Substitutions in a nanobody against an acyl carrier protein

Our target is an acyl carrier protein from Streptomycetaceae.

Target sequence: MSTSTAEEGLVRRIAELLREVVGEDRAWLDAVGPDTRVDGELLVESHELASWNLALRHHYGDQVDLVAHVAGLDIDQIIELTVGDVAAHVTARREDGEDGATAAAAGPAGATSPTRSAGPTGSGV

Starting nanobody: QVQLQESGGGLVQAGGSLRLSCAASGNFRPGSLMGWYRQAPGKEREFVAAIFPGIIEYYADSVKGRFTISRDNAKNTVYLQMNSLKPEDTAVYYCASPSNRYWGQGTQVTVSS

A model of the two together, with the target as the first chain:
Amino acid sequence: MSTSTAEEGLVRRIAELLREVVGEDRAWLDAVGPDTRVDGELLVESHELASWNLALRHHYGDQVDLVAHVAGLDIDQIIELTVGDVAAHVTARREDGEDGATAAAAGPAGATSPTRSAGPTGSGV
Amino acid sequence: QVQLQESGGGLVQAGGSLRLSCAASGNFRPGSLMGWYRQAPGKEREFVAAIFPGIIEYYADSVKGRFTISRDNAKNTVYLQMNSLKPEDTAVYYCASPSNRYWGQGTQVTVSS
Repeated sequence: MSTSTAEEGLVRRIAELLREVVGEDRAWLDAVGPDTRVDGELLVESHELASWNLALRHHYGDQVDLVAHVAGLDIDQIIELTVGDVAAHVTARREDGEDGATAAAAGPAGATSPTRSAGPTGSGV
Repeated sequence: QVQLQESGGGLVQAGGSLRLSCAASGNFRPGSLMGWYRQAPGKEREFVAAIFPGIIEYYADSVKGRFTISRDNAKNTVYLQMNSLKPEDTAVYYCASPSNRYWGQGTQVTVSS
């Protein structure tokens, strides 16, 4: 089973996209995990969130829209939002692309939610 | 360290208006989530409004339609425009940064009947 590994891989890939937006280094990236809070721990500003959203949409397709997702949350949900929650949003909305070509596309239920077990891509992002 | 300085509180008659300001200084990050809370004597502190600029504004039900939160990113200042004030709005109003790690000293708002 690679469900947990696939989620860890996605978390790392989306954190790498954010690292480039905020201009941090490898040590910062290595400290990011699925339970890392976006507002309280990553200290993401609104313009950085917007830039991260554009990068996510470029990599995972136009159905991914983190800004719209955040706009639909209540205040407590925004405060508690984690990188893992962002990865779950991506998994639920991603199109078959670079990350989905190896694991997610293997399932016969590709139109059904690829679930928490969406597979890792062939190359590390 | 972040410092939050509220201003604009005071005494106002019911039906009146006030505008609170919260100036942030220090290692403050512009554009992050900012909010207002209030505490009346003998009561727990309660949420009033929050803003994540360009993303969303939140309001407690008790103030929706009467209060407006806004932000001037160039000045690192968050505002709370309070209209149609009621005696039950009387409280100390606190500015807070995301996740409520930083709080201002508070500014008193008193609404007389």

Every structure and every effect on binding described here is a computed prediction, not a measurement.

Mutant 1. With G31→E, the binder is predicted to rank far below the starting design, our first template. G31, in CDR1, makes a backbone-to-backbone hydrogen bond with target S46, while the mutant finds no reliable pose. The new carboxylate may be repelled by nearby target E45 and E48. We keep the glycine.

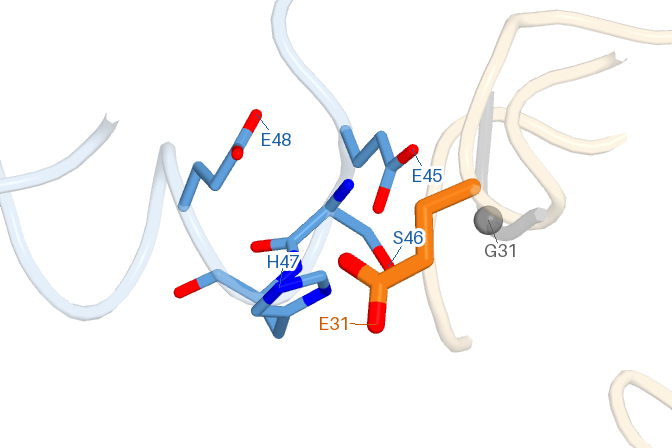
G31→E overlaid on the template's pose, with the old residue in gray, the new one in orange and target E45, S46, H47 and E48 in blue. Only one of the repeated predictions is pictured each time, with dashes for its possible hydrogen bonds; some don't hold up in repeat predictions, and the text doesn't count them.

Mutant 2. If the binder is given S99→D, it is expected to bind the target far worse. S99, in CDR3, only grazes target D39, G40 and I79, and with aspartate no convincing complex emerges. An acid beside target D39 is plausibly unwelcome, though the extra bulk could also matter.

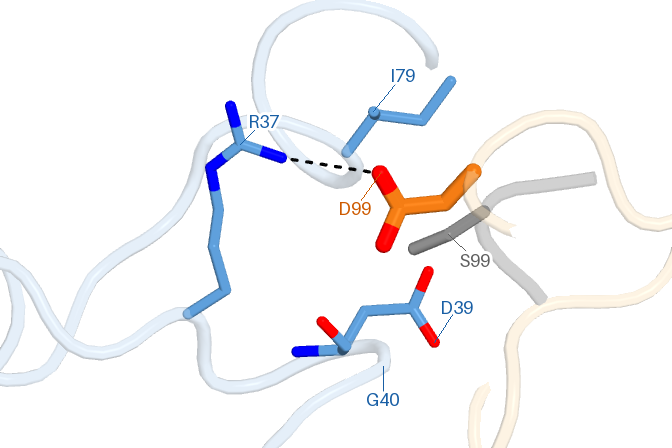
S99→D beside target R37, D39, G40 and I79.

Mutant 3. Relative to the template, G31→Y with Y58→L makes a better predicted binder. Y31 lies against target E45, replacing the glycine's bond to target S46. L58, in CDR2, covers target D74, I75 and I78, as the tyrosine did. The pose shifts: binder L33 gains a backbone hydrogen bond to target D39 and reaches target I78 and I79. Meanwhile binder R29 loses its hydrogen bond to target L43 and its contact with E45, and binder F52 leaves target S46. Better burial of L33 may explain the gain, but we cannot credit either substitution alone. Both enter the template.

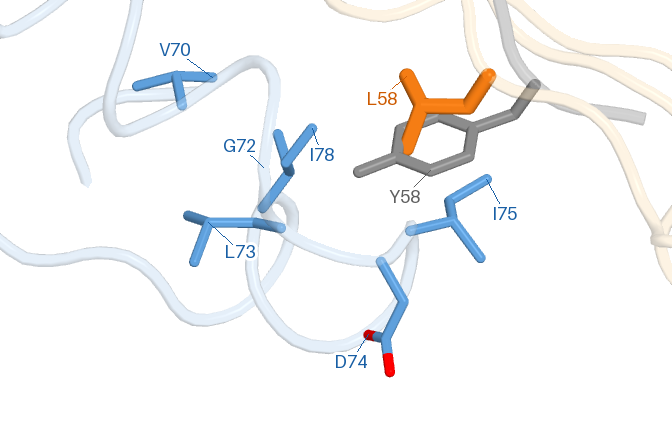
Y58→L among target V70, L73, D74, I75 and I78.

Mutant 4. With S99→L, the modelled binder may well bind far less avidly. In the shifted pose, S99 rests on target D39 and hydrogen-bonds to it. The leucine mutant cannot be placed with confidence, which suggests that this spot suits a small hydroxyl better than a larger, greasy group.

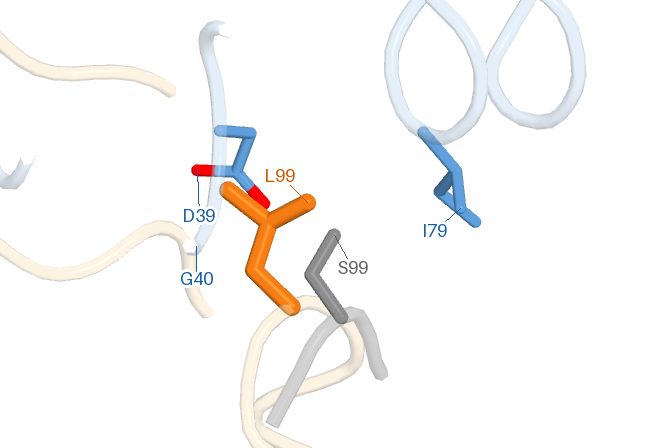
S99→L overlaid on the template's pose, near target D39, G40 and I79.

Mutant 5. Here we evaluate Y31→R with S99→R, and the result is a far looser predicted binder than the template. Where Y31 touched target E45, R31 forms a salt bridge with it and also reaches target L43 and V44. But R99 gives up the bond to target D39 and lies against I79 and R37, putting positive charges together, while binder P98 loses target I79. The cost at 99 may outweigh the salt bridge, although the pair leaves that open.

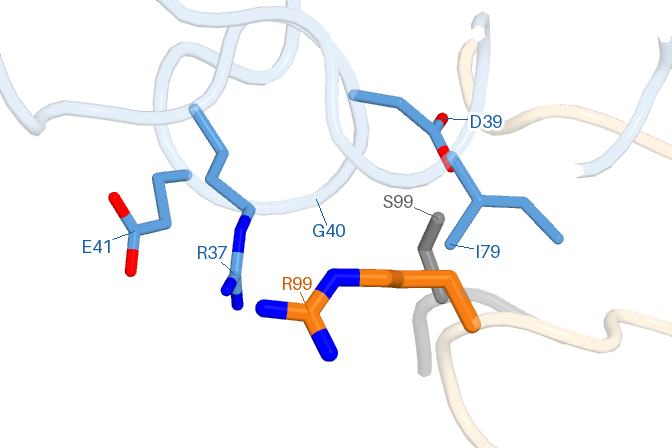
S99→R with target R37, D39, G40, E41 and I79.

Mutant 6. With Y31→F and L58→F, the binder is predicted to rank alongside the template. Each ring keeps its predecessor's target partners: E45 for position 31, and D74, I75 and I78 for position 58. Elsewhere, gains such as a salt bridge from binder R29 to target E48 seem to offset losses such as binder L33's contact with target I78. The tyrosine hydroxyl looks dispensable here, but we keep Y31 and L58.

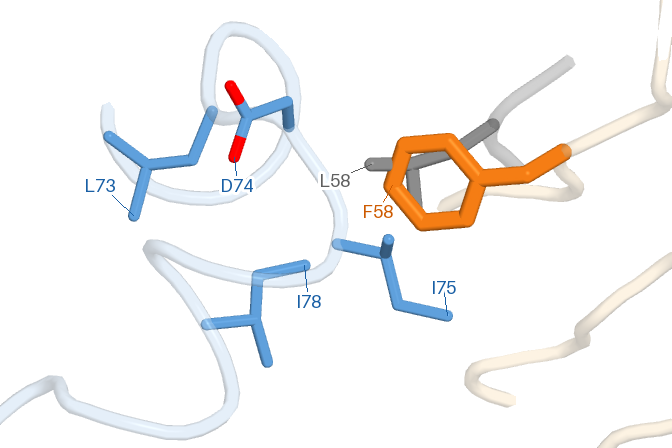
L58→F beside target L73, D74, I75 and I78.

Mutant 7. If the binder is given S32→R and G54→D, it is expected to bind better. S32 only brushed target D39, whereas R32 settles against target G40. D54 keeps the glycine's backbone hydrogen bond to target S46 and bonds to it through the side chain as well. Binder A50 picks up target I75 as binder L58 lets go of it, and binder F52 loses target L49. Either new side chain could be responsible, and we carry both forward.

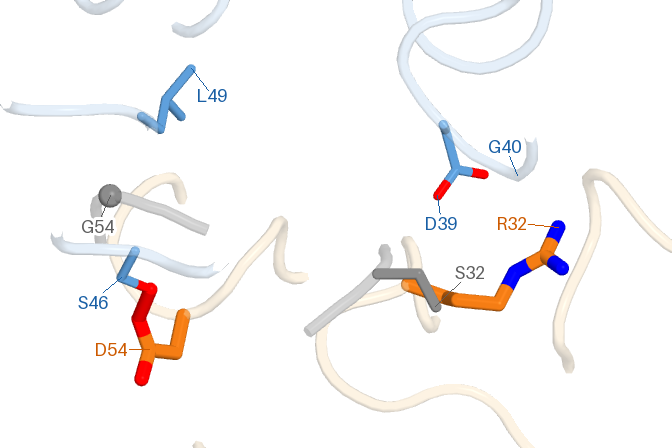
S32→R and G54→D with target D39, G40, S46 and L49.

Mutant 8. Relative to the template, Y31→R with L33→M makes a far poorer predicted binder. R31 again turns simple packing on target E45 into a salt bridge, and adds target V44. M33 retains the leucine's backbone bond to target D39 and its contacts with I75, I78 and I79, but stops packing against D39. Binder A50 also loses target I75. These modest changes do not explain so large a drop.

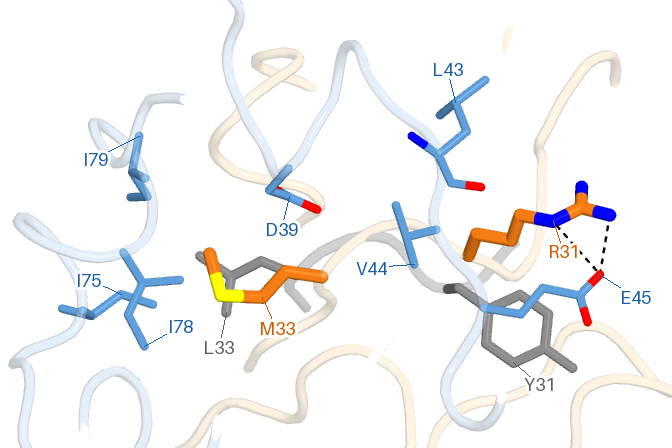
L33→M and Y31→R with target D39, V44, E45, I75, I78 and I79.

Mutant 9. With L33→R and L58→M, the modelled binder may well hold the target far less avidly. In the template, L33 sits against target D39, I75, I78 and I79, and L58 against target D74 and I78. The mutant has no dependable pose. A charge among those isoleucines is the natural suspect, though the methionine may contribute.

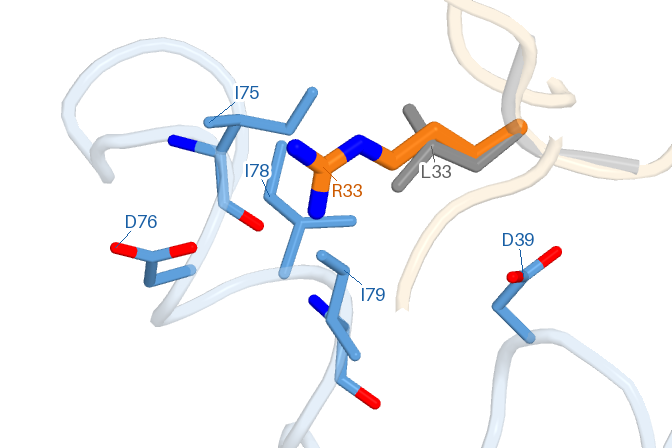
L33→R overlaid on the template's pose, near target D39, I75, I78 and I79.

Mutant 10. Now we evaluate Y31→I with F52→Y, and the computed result is a looser binder than the template. I31 loses target E45 and finds no lasting partner. Y52 keeps the phenylalanine's contacts with target D39 and I78 and adds V70. Binder L33 slips off target I79, and binder L58 trades target D74 for I75. Losing the ring at 31 is a plausible cause, but so is adding a hydroxyl near hydrophobic residues.

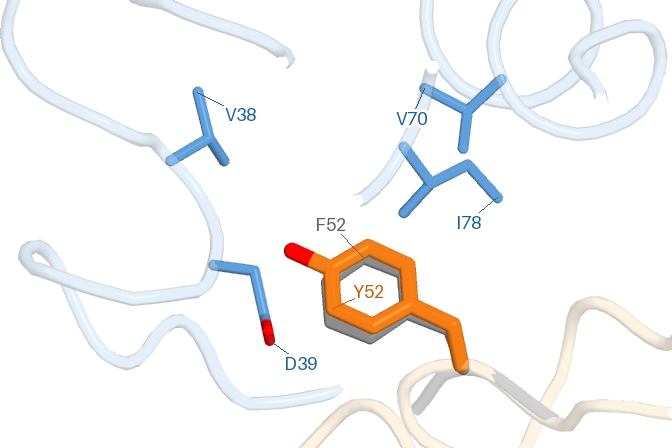
F52→Y with target V38, D39, V70 and I78, the template overlaid on the mutant's pose.

Mutant 11. With L58→W, the binder is predicted to rank far below the template. Leucine touched target D74 and I78; tryptophan covers target V70, I75 and I78 and hydrogen-bonds to the backbone of L73. Elsewhere binder F52 regains target L49, but binder D54 loses its backbone bond to target S46. Perhaps the indole, bulkier than the rings accommodated earlier, unsettles CDR2, though the contacts hardly account for the size of the loss.

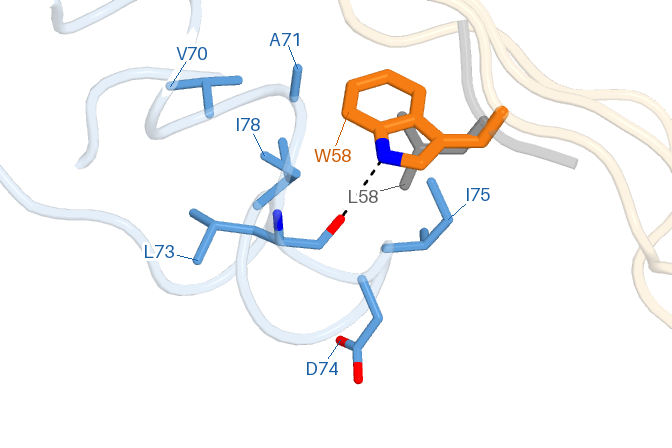
L58→W among target V70, A71, L73, D74, I75 and I78.

Mutant 12. If the binder is given L33→R and F52→W, it is expected to bind far worse. Both original residues lean on target D39 and I78, and the mutant yields no trustworthy complex. Arginine at 33 has now accompanied that result with different partners, which strengthens our suspicion, although tryptophan could also crowd the site.

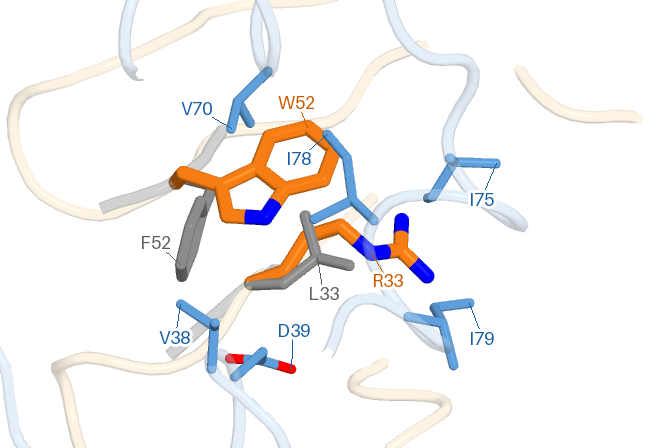
L33→R and F52→W overlaid on the template's pose, near target D39, V70, I75, I78 and I79.

Mutant 13. Relative to the template, L33→V makes a poorer predicted binder. Valine preserves the backbone bond to target D39 and the packing against D39 and I75, but no longer reaches target I78 or I79. Because this substitution comes alone, we can infer that being hydrophobic is not enough here: leucine's extra length seems to matter.

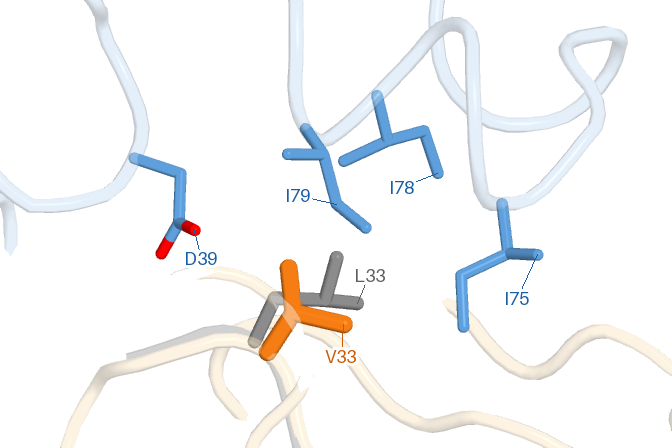
L33→V beside target D39, I75, I78 and I79.

Mutant 14. With A50→D and P53→N, the modelled binder may well bind far less avidly. A50 touched target I75, and P53 lay against target E45, S46 and L49. The mutant settles into no clear pose. Both substitutions bring polar groups toward hydrophobic side chains, where shedding water is probably costly, and we cannot separate their effects.

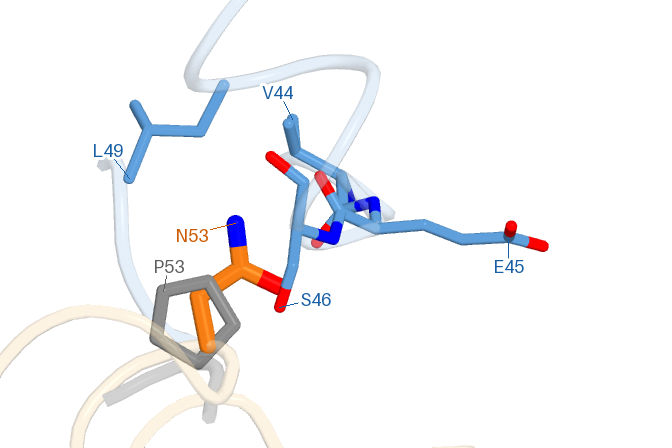
P53→N overlaid on the template's pose, near target V44, E45, S46 and L49.

Mutant 15. Here we evaluate P53→F, and the result is a tighter predicted binder than the template. F53 keeps the proline's contacts with target E45, S46 and L49, extends to V38 and V44, and makes a backbone hydrogen bond to S46. In CDR1, binder P30 gains packing and a backbone bond with target G40, and binder Y31 meets target D39. Binder A50 does lose target I75. The ring appears to fill hydrophobic space beyond proline's reach, and F53 joins the template.

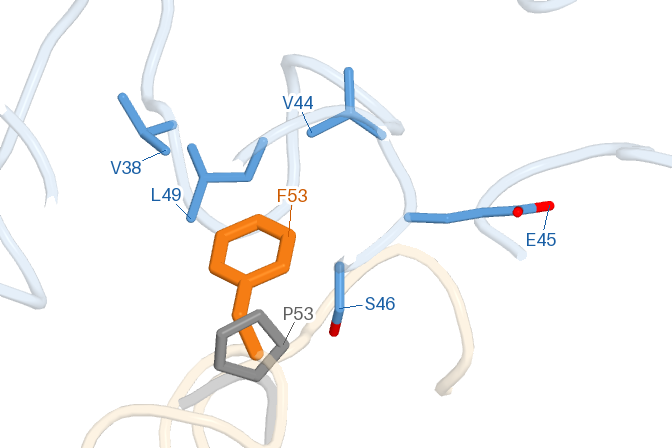
P53→F with target V38, V44, E45, S46 and L49, the earlier binder overlaid on the mutant's pose.

Mutant 16. With R29→L and P98→Q, the binder is predicted to rank below the template. R29 touched V125 at the target's C terminus, while L29 has no stable partner. P98 rested on target I79, while Q98 merely skims target D39. Binder S99 also loses its hold on D39, and binder I55 leaves target V67. Proline's rigidity may help position S99, but the pair does not isolate that.

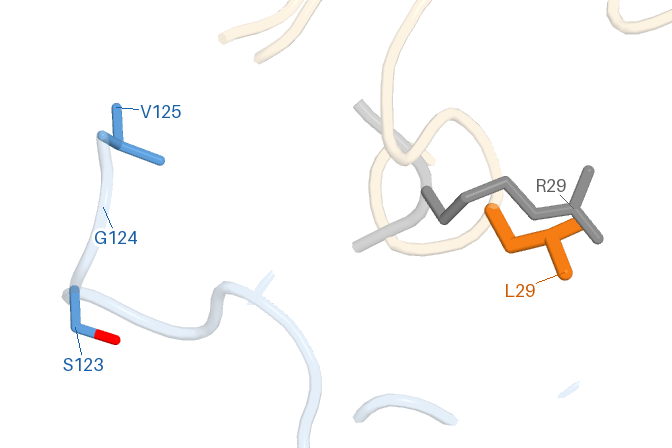
R29→L near target S123, G124 and V125.

Mutant 17. If the binder is given R29→S and F53→S, it is expected to bind far worse. S29 loses target V125. S53 keeps the packing and backbone bond with target S46, but gives up V38, V44, E45 and L49. The pose shifts, and binder P30 comes away from target G40 and L43. This fits an anchoring role for the ring at 53, though the substitution at 29 may share the blame.

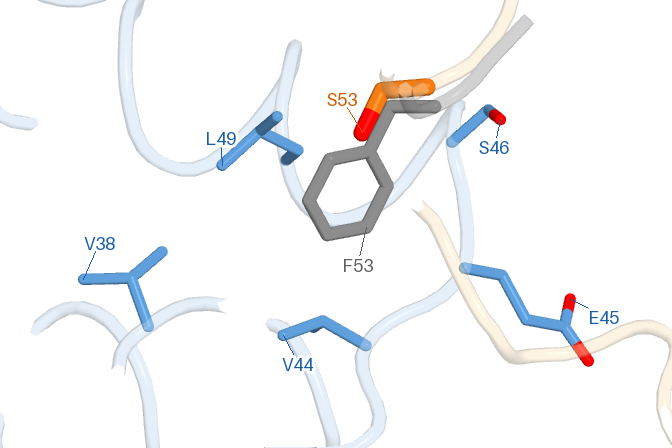
F53→S with target V38, V44, E45, S46 and L49.

Our best design is therefore mutant 15, which carries G31→Y, S32→R, P53→F, G54→D and Y58→L. It is predicted to bind far better than the starting nanobody, with a confidently modelled interface.

Final nanobody: QVQLQESGGGLVQAGGSLRLSCAASGNFRPYRLMGWYRQAPGKEREFVAAIFFDIIELYADSVKGRFTISRDNAKNTVYLQMNSLKPEDTAVYYCASPSNRYWGQGTQVTVSS

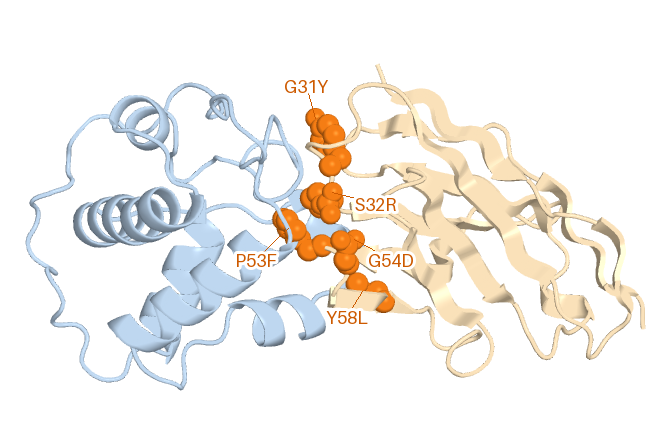
The whole final complex, with the target in pale blue, the binder in pale orange and the side chains that differ from the start as orange spheres.

So what does this target want? The predictions favor well-sized hydrophobic side chains at the heart of the interface. Leucine at binder position 33 spans target I75, I78 and I79, with binder F47, F52, L58 and P98 around the same patch. Phenylalanine at 53 reaches target V38, V44 and L49, and is the only improvement isolated by a single substitution. Binder I55 and I56 together cover target V67, V70 and A71.

Around this packing, the predictions favor hydrogen bonds: from the backbone of binder positions 30, 32 and 33 to target G40 or D39, from a small serine at 99 to target D39, and from positions 53 and 54 to target S46. They also lean toward an aromatic ring at 31, arginine at 32 and aspartate at 54, although that evidence comes from paired substitutions.

They disfavor glutamate at 31, aspartate or leucine at 99, the shorter valine at 33 and the bulkier tryptophan at 58. With less certainty, since these came in pairs, they also disfavor arginine at 31, 33 or 99, aspartate at 50 and small polar residues at 53. A new salt bridge or hydrogen bond is no guarantee of better predicted binding, so judge each substitution by what happens across the whole interface.